User: A tryptophan on a loop stands out at this binding site on a cupin domain-containing protein from Granulicella.

The target sequence is: MTADEVKKLLSLQPHPREGGWYVRTWKAPEWVAVDERYDGPRRTSTAIYYLLEPATFSEMHTLQSDEIFHHYLGDAVEMLQLFANGSTQVTVIGKDIAAGQKLQHVVQRGVWQGSRLLKPAGWALLGCTVSPGFEFVDYQDASAEELIAKWPGEAERVRALTNR

The starting minibinder is: FDFHALGIKLNQKEAAEGKKIAGVLYEKYSKDEKLKKIILDLRDFAADQFEQAVFDDFEEEKNR

Backbone model:
Amino acid sequence: MTADEVKKLLSLQPHPREGGWYVRTWKAPEWVAVDERYDGPRRTSTAIYYLLEPATFSEMHTLQSDEIFHHYLGDAVEMLQLFANGSTQVTVIGKDIAAGQKLQHVVQRGVWQGSRLLKPAGWALLGCTVSPGFEFVDYQDASAEELIAKWPGEAERVRALTNR
Amino acid sequence: FDFHALGIKLNQKEAAEGKKIAGVLYEKYSKDEKLKKIILDLRDFAADQFEQAVFDDFEEEKNR
């Protein structure tokens, strides 16, 4: 099965900001009252399919809500996380659990995250769930220079995962 | 109510204002279950329009 076949079968579309290909698969019918981090109430959860290929990456960004990544099909994904305390983490999301790859991975709200295929070949299909549910106003990106100023030890990965 | 069926398209500023108005209405009327549902449907529509408007503006800038 090719990436193009997956795009057609799941009706994926390009993500103009984050990169990659996605479709929203869930908007919960129930709403939750939230705090001042949000501009208003949110759905209890939202979910997408998310596909990466060698030519695309998920740009470095934060969200106002926690996000859970699920590895569904294809190859392993490398995720860089940058934490407010100055620490960083690289996580491999994939199917090889014997090698320590994660089938499921949580990114807590406010943590900078960016992702690409672990190897420059193949494709990966992820599920991403967000609780409280995602609205685009919750999405924040940054330039490579802004992130490198705070996390200089990850300069190379940050440059590879930013568009400006 | 299905605001998406009305065929209305908002720019970023209009959608943000729509979300703000829905927020004010929610604060005042959320204990009325009928009004609460309509207010949340309006809020949801405005949020979807904001996202689409941001994407449309981004595509327009990229093509300049």

How do they meet?

Advisor: The binder's second helix runs from that tryptophan, the target's W31, past charged residues to the target's F136 and P16. All structures and outcomes here are model predictions, untested by experiment.

User: Could you check whether A to G at position 47, with F to L at position 58, gives the target a stronger partner?

Advisor: No, a weaker one is predicted. G47 loses alanine's contact with the target's E135, while L58 still touches its P16 and R17. Glycine may also destabilize the helix, but neither substitution is isolated.

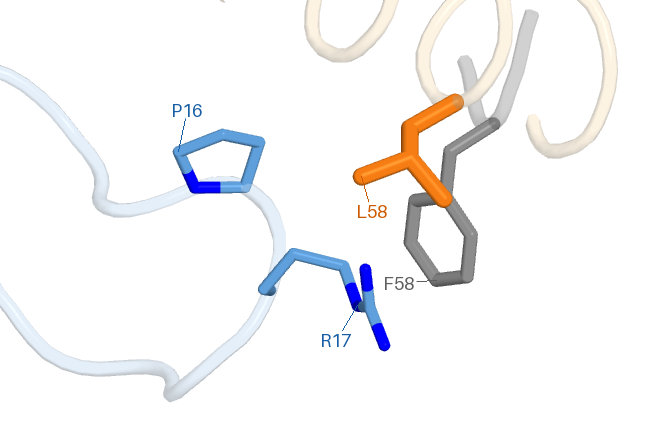
F to L at position 58 beside the target's P16 and R17, with the old side chain gray, the new one orange and target residues blue. Each close-up shows one of several predicted models, with close polar atoms joined by dashes; the text follows the consensus of the predictions, so the two can differ.

User: Assess whether F to K at position 50 damages binding.

Advisor: It does; predicted binding suffers badly, with no reliable pose. F50 has no steady target contact in the starting design, so contacts don't explain this. A charge may be unwelcome near the target's hydrophobic F136 and V137.

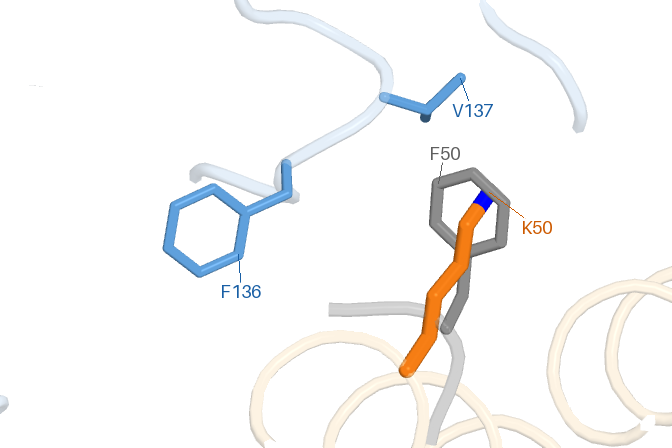
F to K at position 50, near the target's F136 and V137.

User: Which way does F to A at position 58 shift affinity?

Advisor: Neither way; predicted affinity is about unchanged. Alanine gives up the target's P16 but still reaches R17, suggesting the ring is dispensable.

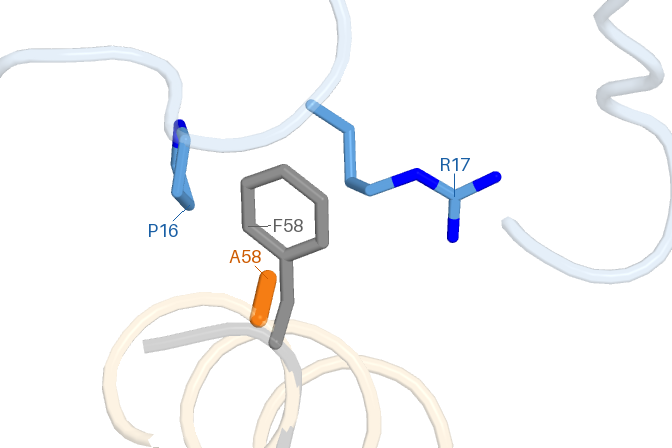
F to A at position 58, with the target's P16 and R17.

User: What's the verdict on E to I at position 51?

Advisor: Unfavorable, with much weaker predicted binding and an uncertain pose. E51 forms a salt bridge with the target's R24 and rests against F136. Isoleucine cannot supply that charge.

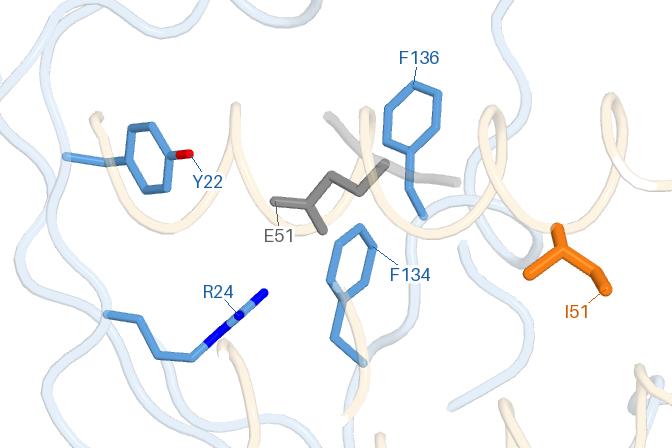
E to I at position 51, overlaid on the earlier pose, with the target's Y22, R24 and F136.

User: Is A to R at position 47 expected to increase affinity?

Advisor: Yes, an increase is expected. Alanine only touches the target's E135; arginine forms salt bridges with both E135 and D39, probably outweighing repulsion from the target's R42. The pose shifts, bringing the binder's Y26 against the target's P41. This becomes the best design so far.

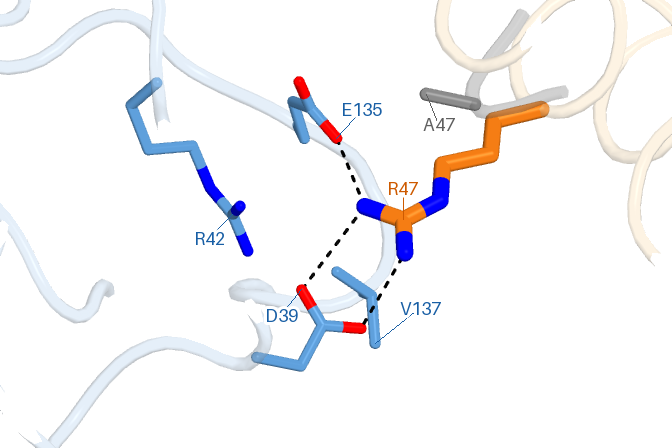
A to R at position 47, among the target's D39, R42 and E135.

User: Does the variant with K to M at position 37 and D to F at position 41 hold on more tightly?

Advisor: Seemingly not; its modelled grip loosens greatly, and no clear pose emerges. K37 hydrogen-bonds to the backbone of the target's P29, while D41 hydrogen-bonds to the target's W31 and pairs with the target's R43. Hydrophobic replacements cannot make these bonds, though either substitution could be responsible.

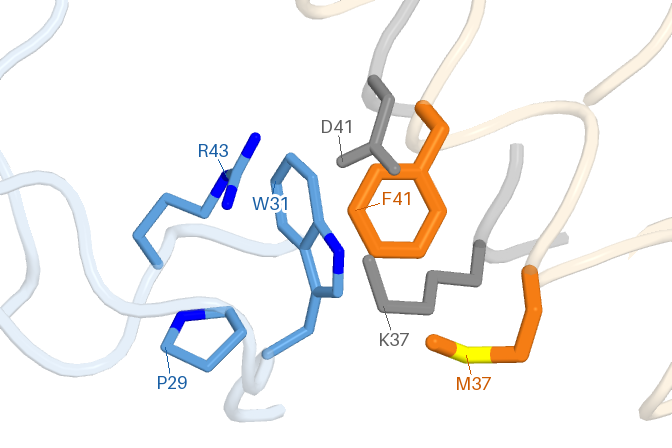
K to M at position 37 and D to F at position 41, with the target's P29, W31 and R43.

User: Does R to Q at position 43 give the target a stronger partner than the best design so far?

Advisor: No, a far weaker one is predicted, without a dependable pose. The binder's R43 hydrogen-bonds to the backbone of the target's P41 and pairs with E135. In this design, with R47 alongside, that salt bridge may be needed.

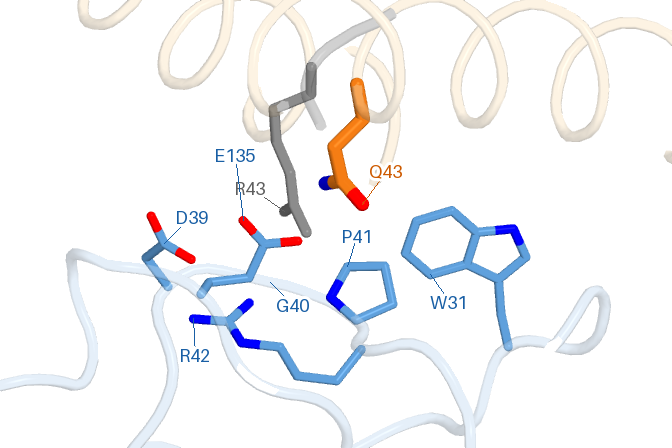
R to Q at position 43, near the target's P41, R42 and E135.

User: Assess whether F to M at position 55 damages binding.

Advisor: It does; computed binding suffers severely and the placement becomes uncertain. F55 lies against the target's P14 and P16. Aromatic faces stack well on prolines, which flexible methionine probably cannot match.

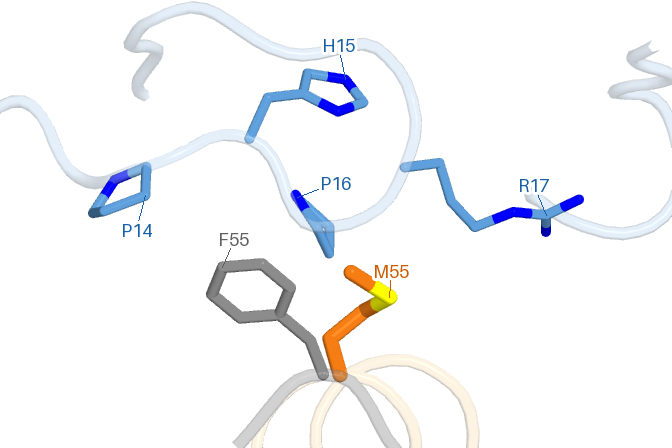
F to M at position 55, beside the target's P14 and P16.

User: Predict how L to K at position 40 shifts affinity.

Advisor: Downward; affinity likely drops sharply, with no convincing pose. L40 nestles against the target's W31 and P41, nonpolar rings that presumably suit leucine better than charged lysine.

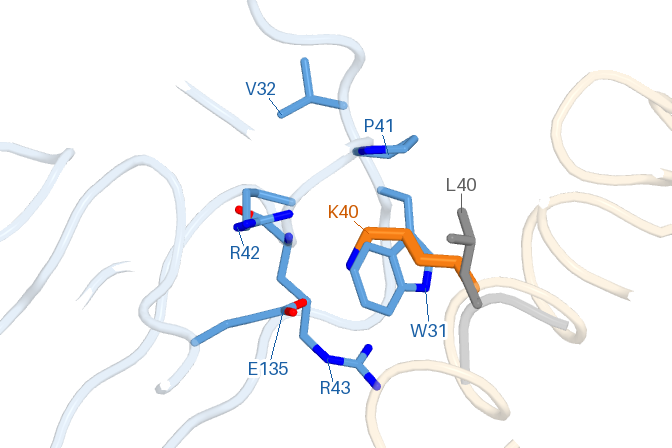
L to K at position 40, overlaid on the earlier pose, near the target's W31 and P41.

User: What's the verdict on E to N at position 51?

Advisor: Unfavorable: predicted binding is far weaker, and the pose unresolved. In the best design so far, E51 pairs with the target's R17 and touches F136. Asparagine is polar but shorter and neutral, so polarity alone seems insufficient.

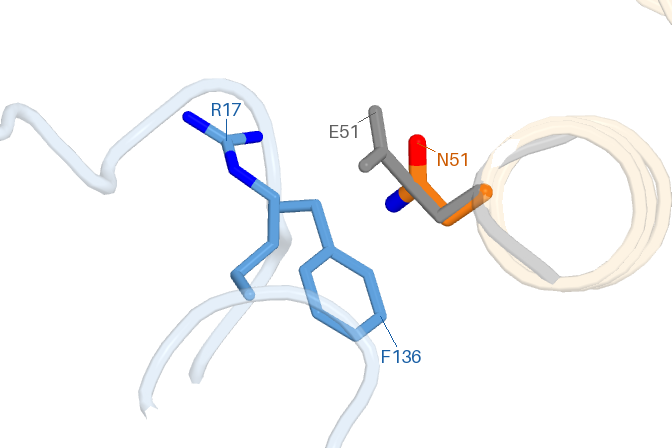
E to N at position 51, overlaid on the earlier pose, with the target's R17 and F136.

User: Is R to Q at position 43, together with R to N at position 47, expected to increase affinity?

Advisor: Yes, an increase is expected, making this the best design so far. Both arginines' salt bridges disappear, but so does their repulsion from the target's R42. Q43 touches the target's W31 and hydrogen-bonds to E135 and the P41 backbone, while N47 rests on E135. The pose shifts, and the binder's K19 pairs with the target's D39. Since Q43 fares badly beside R47, its effect apparently depends on its neighbor.

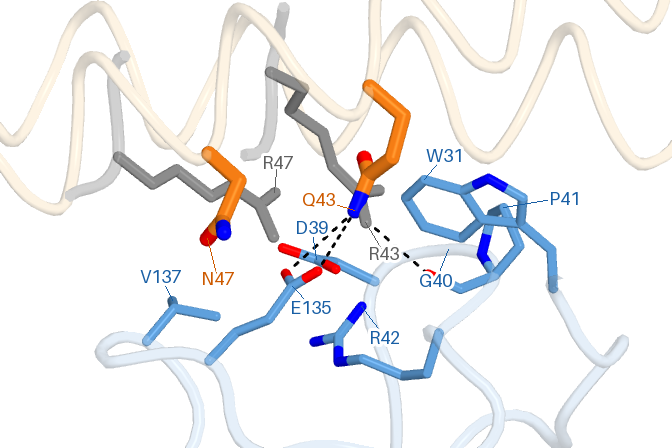
R to Q at position 43 and R to N at position 47, with the target's W31, P41, R42 and E135.

User: Does the variant with F to Y at position 58 hold on more tightly?

Advisor: Seemingly not; its predicted grip stays similar. Both rings lie on the target's P14 and P16, and the hydroxyl finds no new partner.

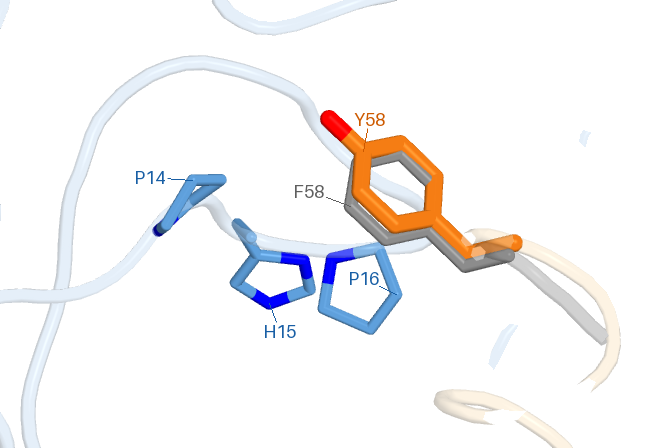
F to Y at position 58, beside the target's P14 and P16.

User: Could you check whether E to D at position 51 makes a stronger partner?

Advisor: No, a much weaker one is predicted. Aspartate still touches the target's F136 but loses the salt bridge that glutamate now makes with R24. The charge is the same, so reach probably matters.

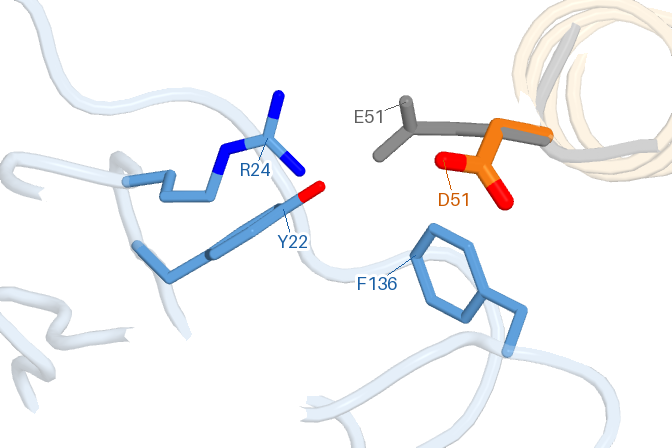
E to D at position 51, with the target's Y22, R24 and F136.

User: Assess whether N to Y at position 47 damages binding.

Advisor: It does; modelled binding suffers. Tyrosine keeps the contact with the target's E135, adds W31 and hydrogen-bonds to the P41 backbone. However, the binder's K19 loses its salt bridge with E135, so the bulky ring may displace something more valuable.

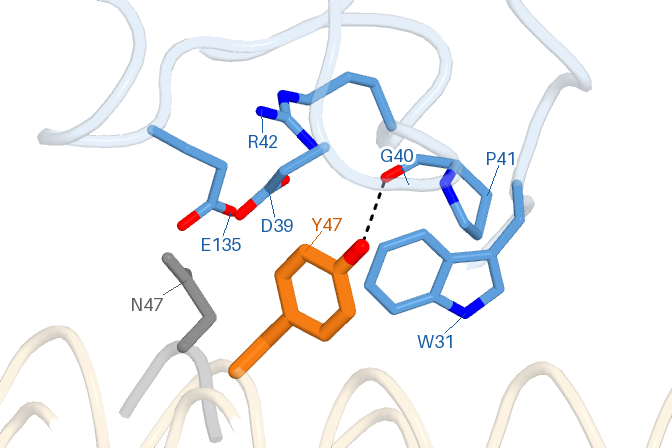
N to Y at position 47, among the target's W31, P41 and E135.

User: In which direction does Y to L at position 26 shift affinity?

Advisor: Downward; affinity likely falls steeply, and the pose is no longer trustworthy. Y26, on the binder's first helix, covers the target's A33 and P41. Leucine may lack the length and flat face to do so.

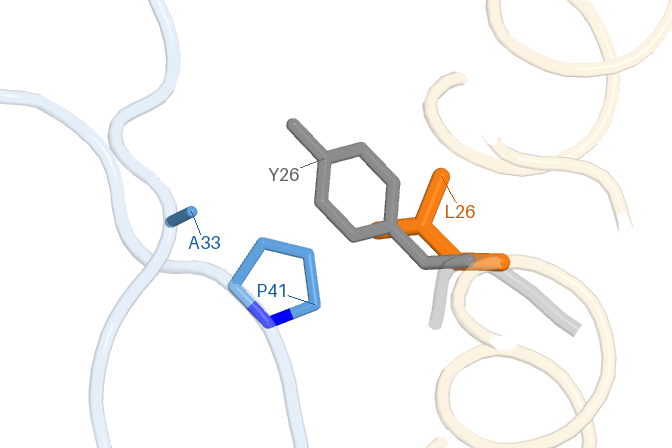
Y to L at position 26, with the target's A33 and P41.

User: What's the verdict on E to V at position 51?

Advisor: Unfavorable, with far weaker predicted binding. Valine keeps the contact with the target's F136 but cannot pair with R24. The binder's D48 switches from the target's K27 to R24, apparently without making up the loss.

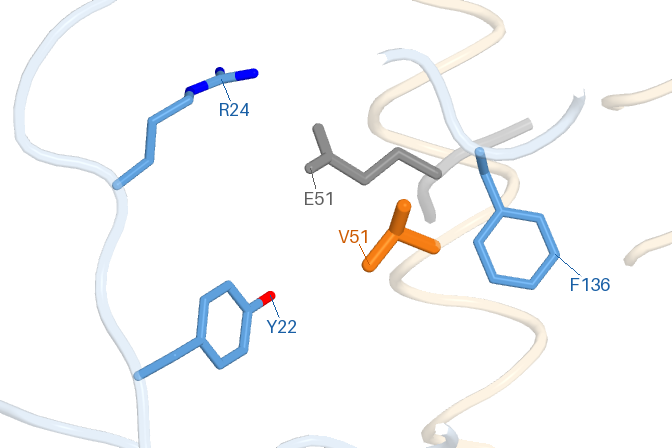
E to V at position 51, with the target's Y22, R24 and F136.

User: Is F to W at position 58 expected to increase affinity?

Advisor: No; essentially no change is expected. The larger ring meets the same target prolines, P14 and P16, while the binder's F55 loses touch with the target's F136.

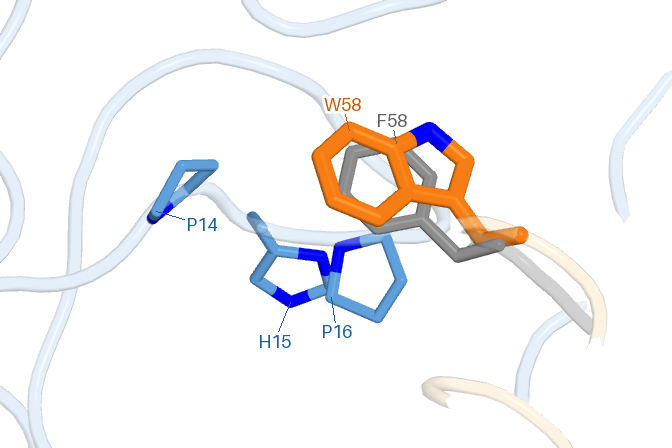
F to W at position 58, beside the target's P14 and P16.

User: Does the variant with A to L at position 46 hold on more tightly?

Advisor: Seemingly yes, by prediction, and it becomes the best design so far. Contacts don't explain why: neither residue steadily touches the target, and the binder's Q43 even loses its hydrogen bonds to the target. Leucine might improve packing within the binder.

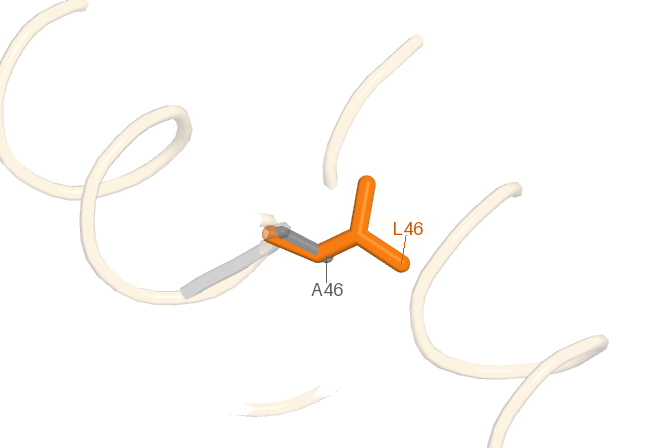
A to L at position 46, with no target residue close enough to be drawn.

User: Does K to R at position 19 give the target a stronger partner?

Advisor: No, a far weaker one is predicted. K19 forms salt bridges with the target's D39 and E135 and touches V137. Arginine keeps D39 and V137 but loses E135, and remains near the target's positive R42. Its broader tip may fit poorly between the two acids.

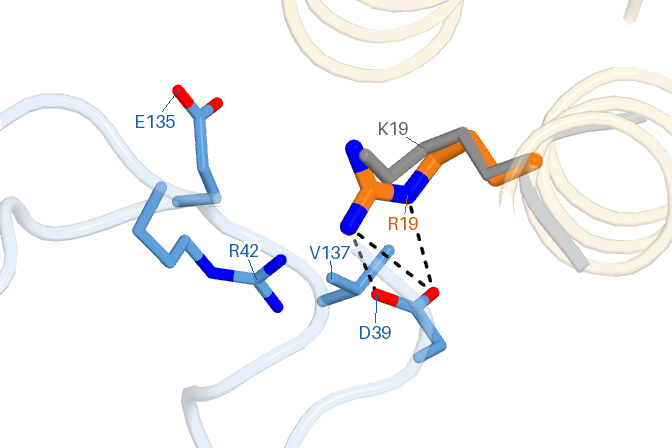
K to R at position 19, among the target's D39, R42, E135 and V137.

User: Which design is best overall, and what does this target want?

Advisor: The best carries R to Q at position 43, A to L at position 46 and A to N at position 47. It is predicted to bind far better than the start, with a confidently modelled interface.

Its sequence is: FDFHALGIKLNQKEAAEGKKIAGVLYEKYSKDEKLKKIILDLQDFLNDQFEQAVFDDFEEEKNR

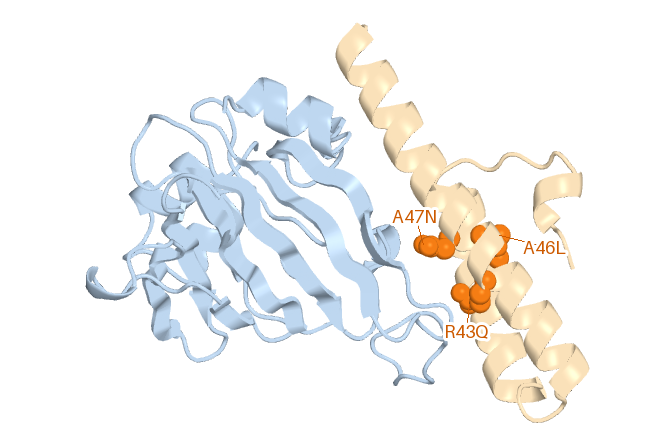
The final complex, with the target pale blue, the binder pale orange and side chains that differ from the start as orange spheres.

The predictions favor hydrophobic side chains against the target's rings: L40 on W31 and P41, Y26 on P41, F50 on F136 and V137, and F55 on P16 and Y22. They also favor precisely placed charges: E51 reaching the target's R24, and K19 spanning its D39 and E135. The binder's D44 and D48 pair with the target's K27, though neither is varied.

On the binder, neutral, polar Q43 and N47 are favored as a pair, along with leucine at 46, while position 58 tolerates small or aromatic residues. The predictions argue against lysine at 40 or 50, losing the rings at 26 or 55, shortening or neutralizing E51, arginine at 19, tyrosine at 47, and making 37 and 41 hydrophobic together.